Mutating a nanobody against a cyclic-phosphate processing Receiver domain-containing protein

Target sequence: MIMGYQLFLDDIRYPSKYYSTEMVLCRSYDEAVKYVEEHGIPEFISFDHDLGDTSDNEKTGYSFAKFLIDYMIDNGISTEFKYNIHSSNPVGADNIDSYLKAGFKYLRENM

Starting nanobody: QVQLAETGGGLVQPGGARTLSCAASESIFKLFLMGWYRQAPGKPRELVAEIFSDGGTIYGDSLKGRFTISRDNAANTVNLQMNNLAPEDTALYYCNALLIRGRKLYDYWGQGTQVTVSS

A model of the two together, with the target as the first chain:
């Protein structure tokens, strides 16, 4: 049985600022990755880009978009999730959107 | 296995321009995504630019407008045109490629090419 959920990725903000529905809140790349690995691909994702990661290998919302496409390829998932990008970083938002569109195109054409 | 070879690094004057090239051992048409990352000493590696097989582009946050990524299908290279270079652009620039084959995504990196902008 596939149980749908909606995911909100942001290191600071709350989903209630943007959405009236209940959403799973993930505060970091690692938290979001763990949640997807345990519960599968959400029906809807709202991305932030800047996640406050100061490590040598900085993880962002763009990093998570890449993870999601990789996860879908690896698991043979072709059902596209819906998304929004609530980031104030316009370049980061464009990057996430471009990557997801390219990944979904690949999945439609090859899976 | 995909092998990636960067060329075009070296010393450049502030305000100058430089083109980096990345040659791939696989046809670049078969690669989902190719691009450039850079790393200055003591700093995290950061996205510079990426280009999809269909020509769509992605740029690092502060670099769009100064840097342009393109494909040269005849030469089988992905090129990075860097304009108005400044000392903060000094870094080791790495070529990266993503290949999707079967149900696996493969990530390949070049050895890097040094760009040094004199102060």
């Amino acid at each position: 049985m596939i149980m749908g959920y909606q995911l909100f990725l942001d290191d600071i903000r709350y989903p209630s600022k943007y959405y009236s529905t209940e959403m799973v809140l993930c505060r970091s790349y690692d938290e979001a990755v763990k949640y997807v690995e345990e519960h599968g691909i959400p029906e809807f994702i709202s991305f932030d880009h800047d996640l406050g990661d100061t490590s040598d290998n900085e993880k962002t919302g763009y990093s998570f978009a890449k993870f999601l496409i990789d996860y879908m390829i690896d698991n043979g998932i072709s059902t596209e999730f819906k998304y929004n990008i609530h980031s104030s970083n316009p370049v980061g938002a464009d990057n996430i959107d471009s990557y997801l569109k390219a990944g979904f195109k690949y999945l439609r054409e090859n899976m | 296995q995909v092998q990636l070879a960067e060329t075009g690094g070296g010393l450049v004057q502030p305000g100058g321009a430089r083109t980096l090239s990345c040659a791939a051992s696989e046809s670049i048409f078969k690669l989902f995504l190719m691009g450039w990352y850079r790393q200055a000493p003591g700093k995290p590696r950061e996205l510079v630019a990426e280009i999809f097989s269909d020509g769509g582009t992605i740029y690092g946050d502060s670099l769009k407008g100064r840097f342009t990524i393109s494909r040269d299908n005849a030469a089988n290279t992905v090129n990075l045109q860097m304009n108005n270079l400044a000392p903060e652009d000094t870094a080791l620039y790495y070529c990266n490629a993503l290949l999707i084959r079967g149900r696996k995504l493969y990530d390949y990196w070049g050895q890097g090419t040094q760009v040094t902008v004199s102060s």

The site is mostly helical, including target Y62 to N75 and V91 to E109, with neighbouring loops. The nanobody meets it with framework residues and all three binding loops, CDR1 to CDR3. Numbering is sequential along each chain, not by an antibody scheme. Nothing here is measured: every structure and outcome is computed. Each variant is made from, and compared with, the best design so far, called the incumbent.

1. What does Y59→V/I100→M do? In CDR2, Y59 hydrogen-bonds through its backbone to target N95, while I100 in CDR3 rests against target I73 and Y106. Prediction: The modelled interaction gets much weaker, with no reliable pose. Valine may disturb the backbone, or flexible methionine may fit less snugly, but the effects cannot be separated.

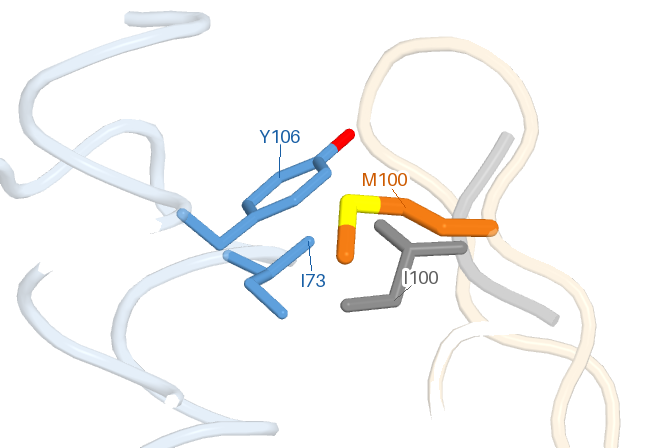
I100→M laid onto the earlier pose, with the old side chain gray, the new one orange and target I73 and Y106 blue. Dashes in these pictures mark polar contacts in a single prediction; the text follows the consensus of the predictions, so the two can differ.

2. How does CDR2 take F52→L/G56→D? F52 lies against target S98, Y99 and A102, and G56 has no lasting partner. Prediction: The modelled interaction strengthens, and this variant becomes the incumbent. Leucine keeps all three contacts, and the new aspartate reaches target S98. An aromatic ring seems unnecessary at 52, though either mutation could supply the gain.

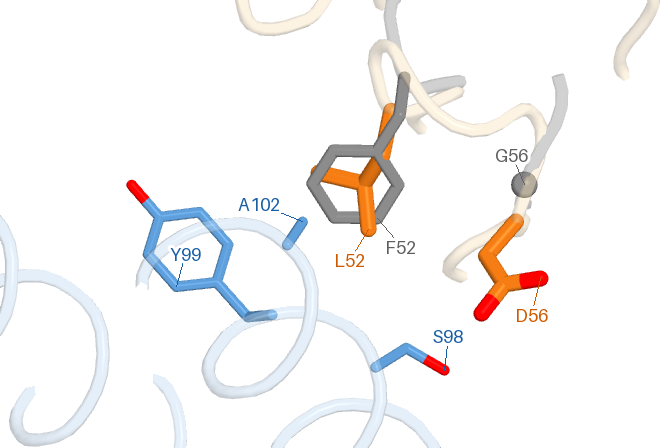
F52→L/G56→D with target S98, Y99 and A102.

3. What follows from L33→S/I58→Y? L33 in CDR1 grazes target Y99, and I58 in CDR2 sits against target Y62 and N95. Prediction: A far weaker modelled interaction results, and the nanobody cannot be placed with confidence. Serine removes hydrophobic surface, while tyrosine may be too bulky for its space.

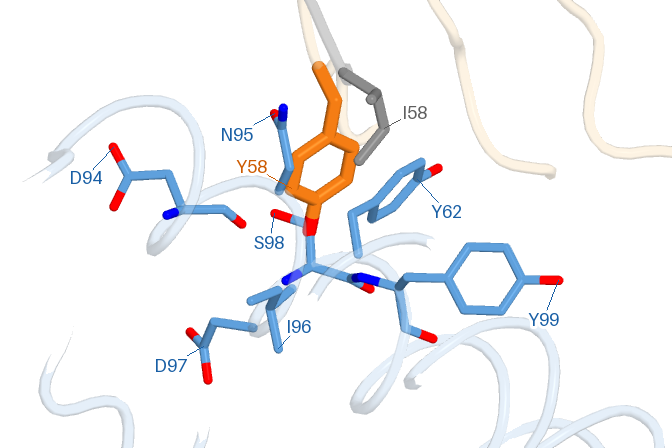
I58→Y laid onto the earlier pose, near target Y62, N95, S98 and Y99.

4. Binder D56 leans on target S98, so what comes of D56→Q? Prediction: The modelled interaction is essentially unchanged, and the incumbent keeps aspartate. Glutamine hydrogen-bonds to both the side chain and backbone of target S98. These bonds may only repay the cost of displacing water.

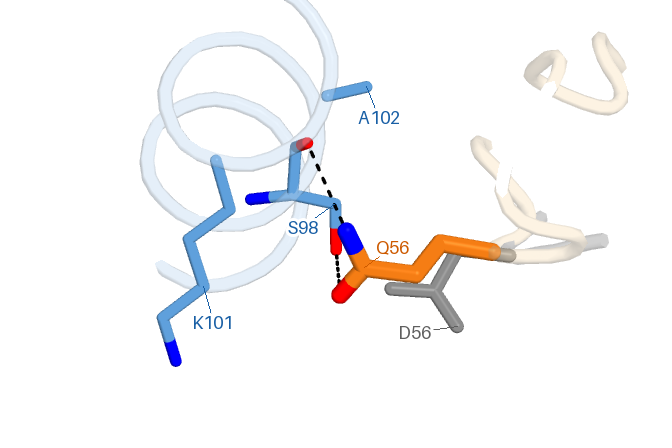
D56→Q with target S98, K101 and A102.

5. Does D54→N matter, at a CDR2 residue that only brushes target A102? Prediction: The modelled interaction gets stronger, and N54 is carried forward. Asparagine finds no steady partner, so contacts do not explain the gain. Removing a negative charge from the edge of the interface may help.

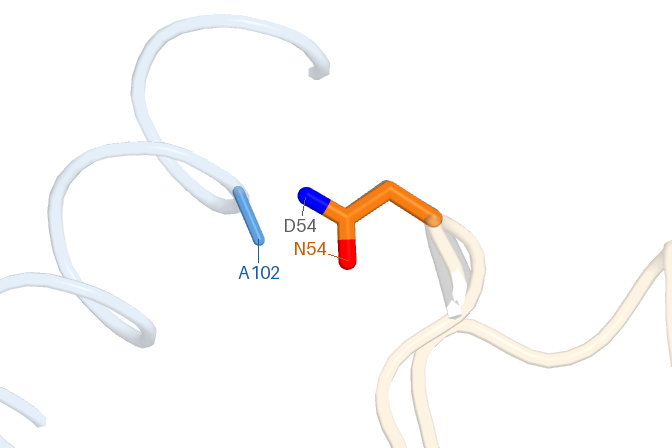
D54→N beside target A102.

6. What about I58→N/K104→V? I58 contacts target Y62 and N95, while K104 in CDR3 now only skims target I73. Prediction: The modelled interaction weakens sharply, leaving no trustworthy pose. Polar asparagine is probably a poor partner for the target's aromatic ring, but losing the lysine may also count.

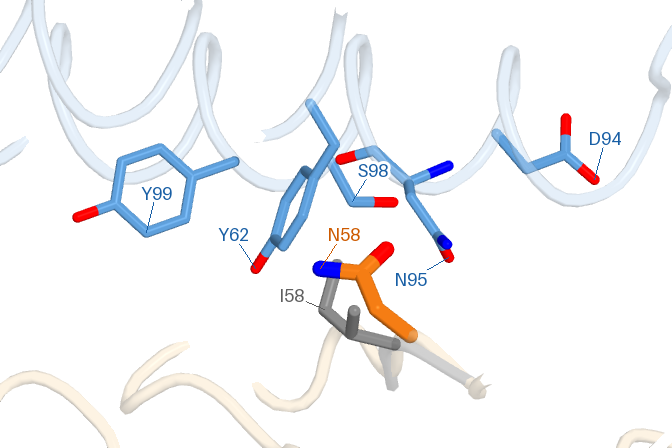
I58→N laid onto the earlier pose, near target Y62, N95 and Y99.

7. What happens with T57→Y/L98→W? T57 in CDR2 lightly touches target N95 and S98, as L98 in CDR3 does target Y99. Prediction: The modelled interaction is much weaker, and no dependable arrangement emerges. A light contact need not mean spare room, and either large ring could cause crowding.

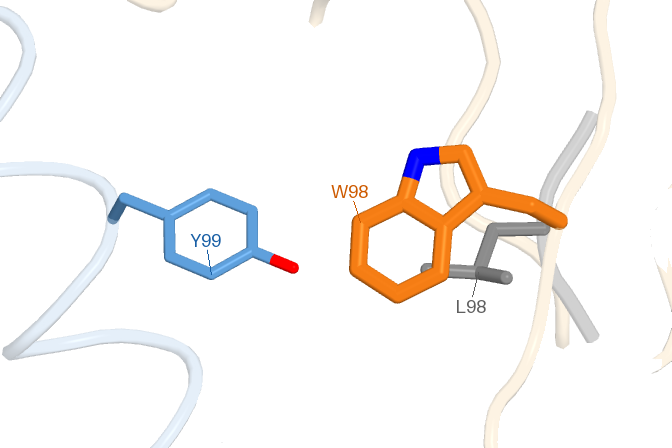
L98→W laid onto the earlier pose, beside target Y99.

8. In CDR3, R103 lies along target D74, N75 and G76, hydrogen-bonding to the D74 backbone. How does R103→H fare? Prediction: It weakens the modelled interaction. Histidine touches target M111 instead, probably lacking the reach to keep arginine's hydrogen bond at the helix end.

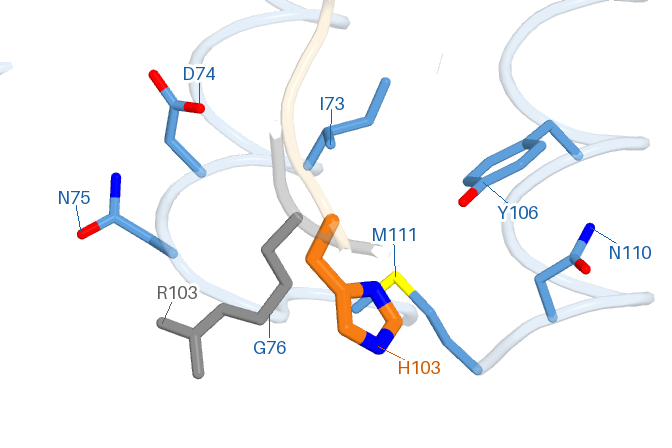
R103→H with target D74, N75, G76 and M111.

9. Where does S53→Y/G102→S/L105→M lead? S53 in CDR2 has no stable contact. In CDR3, G102 grazes target I73, Y106 and M111, and L105 rests on target D70 and I73. Prediction: A stronger modelled interaction makes this the incumbent. Y53 lies against target A102, K105 and Y106, hydrogen-bonding to the Y106 backbone and to E109. Binder S102 has no steady partner, and M105 keeps leucine's contacts. Elsewhere, binder F32 gains target Y106, while binder D61 loses a hydrogen bond to target H49. Tyrosine's combination of ring and hydroxyl offers a plausible explanation, but this variant does not isolate it.

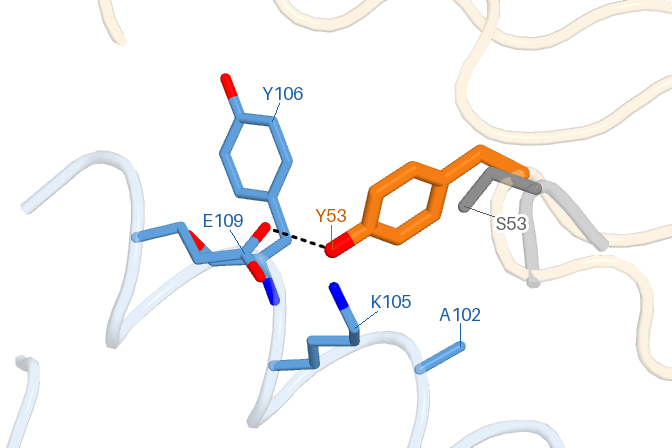
S53→Y with target A102, K105, Y106 and E109.

10. What is the effect of N54→Y/Y59→T? Binder N54 now rests on target A102, and Y59 retains its backbone bond to target N95. Prediction: The modelled interaction gets far weaker, without a credible pose. Both variants replacing Y59 so far fare badly, hinting that its ring supports the loop, but each includes another mutation.

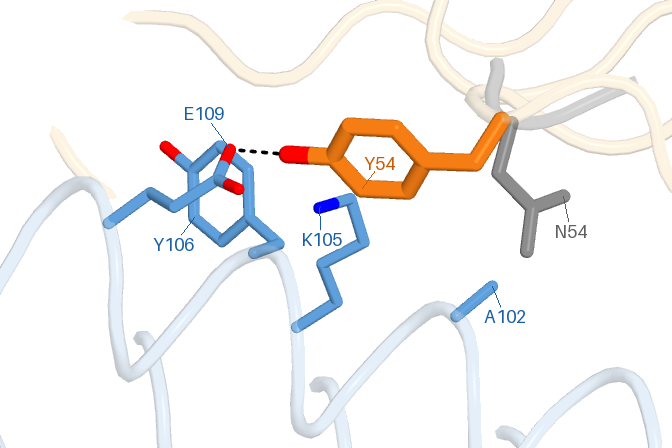
N54→Y with target A102, K105, Y106 and E109.

11. Neither F29 in CDR1 nor D107 in CDR3 steadily touches the target. What does F29→S/D107→E bring? Prediction: The modelled interaction grows stronger, and both mutations join the incumbent. Neither new residue makes a lasting contact, so the interface offers no direct explanation. An effect on loop shape is possible.

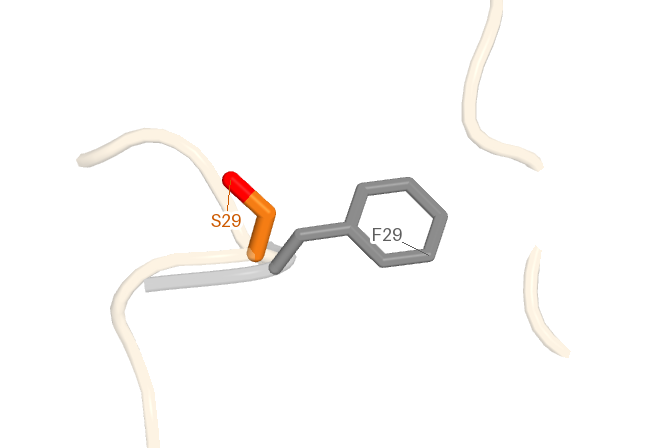
F29→S, with no target residue close enough to draw.

12. How about F32→V/R103→N? F32 in CDR1 nestles among target Y99, A102, G103 and Y106, while R103 now only brushes target I73 through G76. Prediction: The modelled interaction becomes much weaker. V32 merely grazes target Y99 and Y106, and N103 skims target I73 and D74. Binder Y53 loses target A102 and its bond to the Y106 backbone, bonding to N110 instead, while binder N54 settles against target K105. Valine may underfill the ring's space and let its neighbours shift.

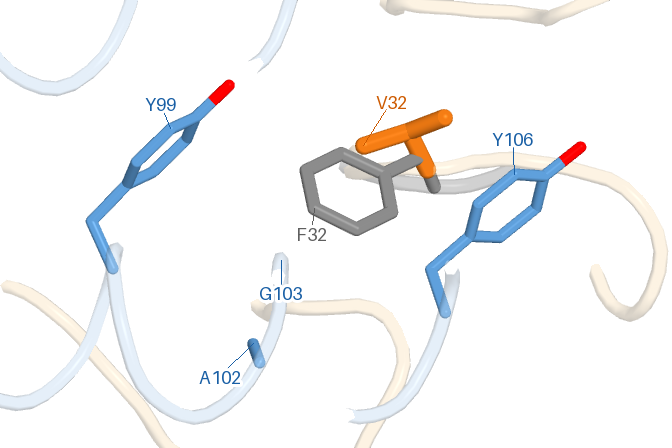
F32→V with target Y99, A102, G103 and Y106.

13. And F32→P alone, replacing the ring in that same patch? Prediction: Again the modelled interaction is far weaker. Proline retains only target Y106, binder Y53 and N54 shift as before, and framework L47 loses target Y62. This isolates position 32. Proline may strain the loop, but the missing ring would explain both variants.

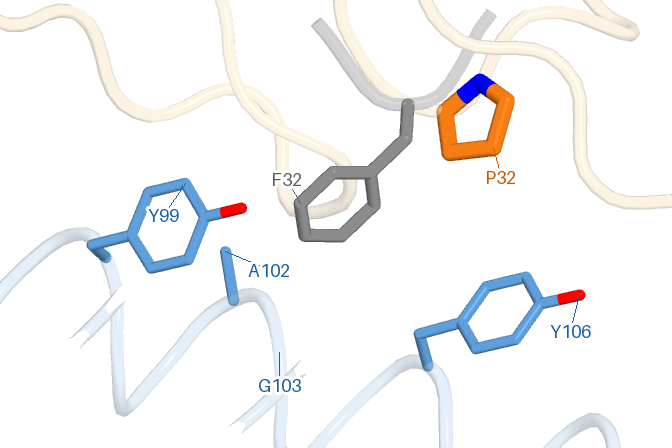
F32→P with target Y99, A102, G103 and Y106.

14. What does I58→Y do by itself, where isoleucine meets target Y62 and N95? Prediction: It greatly weakens the modelled interaction, and the pose becomes uncertain. This mutation would thus suffice to explain variant 3. Taken with the asparagine variant, it suggests a preference for a compact hydrophobic side chain.

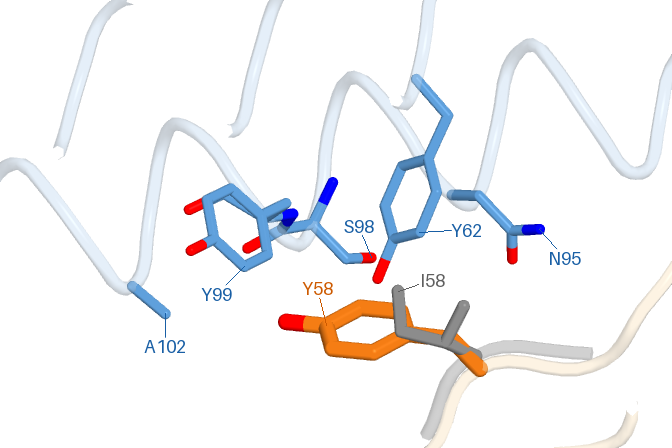
I58→Y with target Y62, N95, S98 and Y99.

15. Binder N54 lightly touches target A102 and K105 in the incumbent. What comes of N54→P? Prediction: The modelled interaction gets weaker, although proline sits more closely against both residues. Its rigid ring and missing backbone NH may cost CDR2 more than the packing returns.

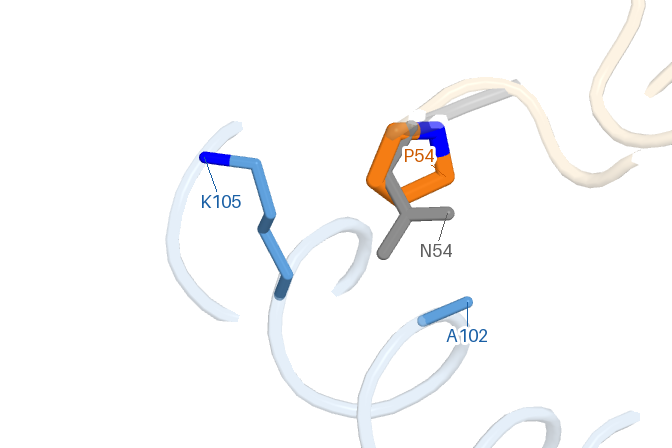
N54→P with target A102 and K105.

16. How does Y53→H/T57→F compare? Y53 covers target A102, K105 and Y106, bonding to the Y106 backbone and E109, while T57 grazes target N95 and S98. Prediction: The result is a weaker modelled interaction. Histidine makes only a hydrogen bond to the target A102 backbone, and F57 adds no contact. The shorter ring at 53 probably cannot span the patch, though F57 may share responsibility.

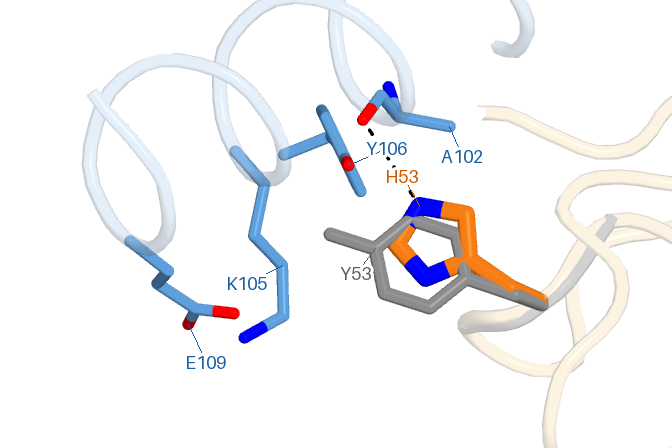
Y53→H with target A102, K105, Y106 and E109.

17. Binder M105 rests against target D70. What happens with M105→G? Prediction: The modelled interaction weakens. Glycine only brushes target D74. Binder R103 gains target M111, but binder L33, L47 and Y53 lose target Y99, Y62 and A102, respectively. A substantial side chain here may steady the whole nanobody's orientation.

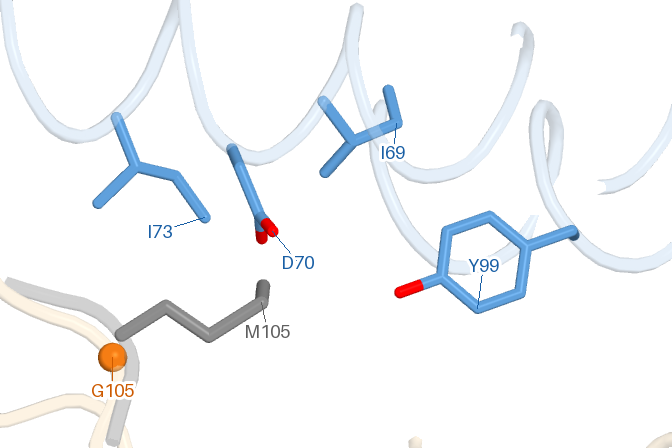
M105→G with target I69, D70, I73 and Y99.

18. What does Y53→R/I58→L give? Y53 engages target A102, K105, Y106 and E109, and I58 meets target Y62 and N95. Prediction: The modelled interaction comes out much weaker. Arginine holds no steady contact, and binder F32 loses target Y106, while leucine keeps isoleucine's partners. That points toward the lost tyrosine, without clearing leucine.

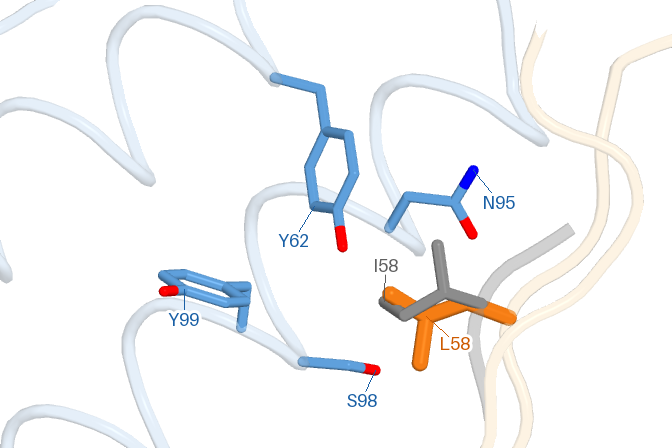
I58→L with target Y62, N95, S98 and Y99.

The best design overall is variant 11, carrying F29→S/F52→L/S53→Y/D54→N/G56→D/G102→S/L105→M/D107→E. Its modelled interaction is much stronger than the starting nanobody's, and its interface is confidently predicted.

Final nanobody: QVQLAETGGGLVQPGGARTLSCAASESISKLFLMGWYRQAPGKPRELVAEILYNGDTIYGDSLKGRFTISRDNAANTVNLQMNNLAPEDTALYYCNALLIRSRKMYEYWGQGTQVTVSS

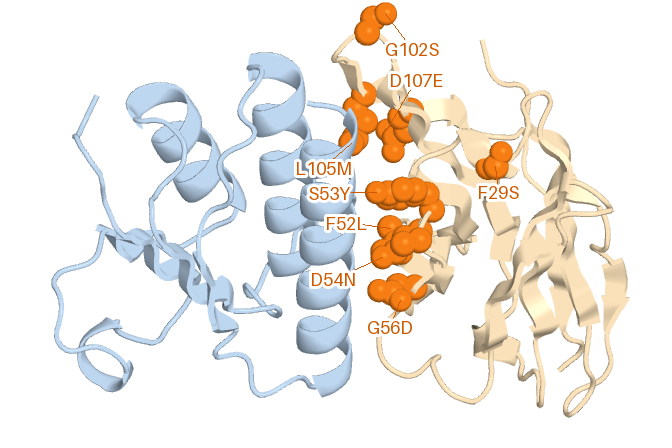
The whole final complex, with the target pale blue, the binder pale orange and side chains that differ from the start as orange spheres.

What, then, does this target want? The predictions favor aromatic rings against its helical surface from Y99 to E109: phenylalanine at binder 32 for packing, and tyrosine at 53 for both packing and hydrogen bonds. They also favor isoleucine at 58 against target Y62 and N95, and a substantial side chain such as methionine at 105 against target D70. Leucine serves at binder 52, and asparagine is preferred to aspartate or proline at 54.

Around these, binder Y37 hydrogen-bonds to target K66, binder E50 and K104 form salt bridges with target K66 and D74, and binder Y59 and I100 keep their original contacts, although none is tested alone. The predictions argue against shrinking binder F32 or M105, putting tyrosine at 58 or exchanging R103 for histidine. Less certainly, they discourage a polar residue at 58 and added rings at 54, 57 or 98. Extra hydrogen bonds or closer packing do not by themselves ensure stronger predicted binding.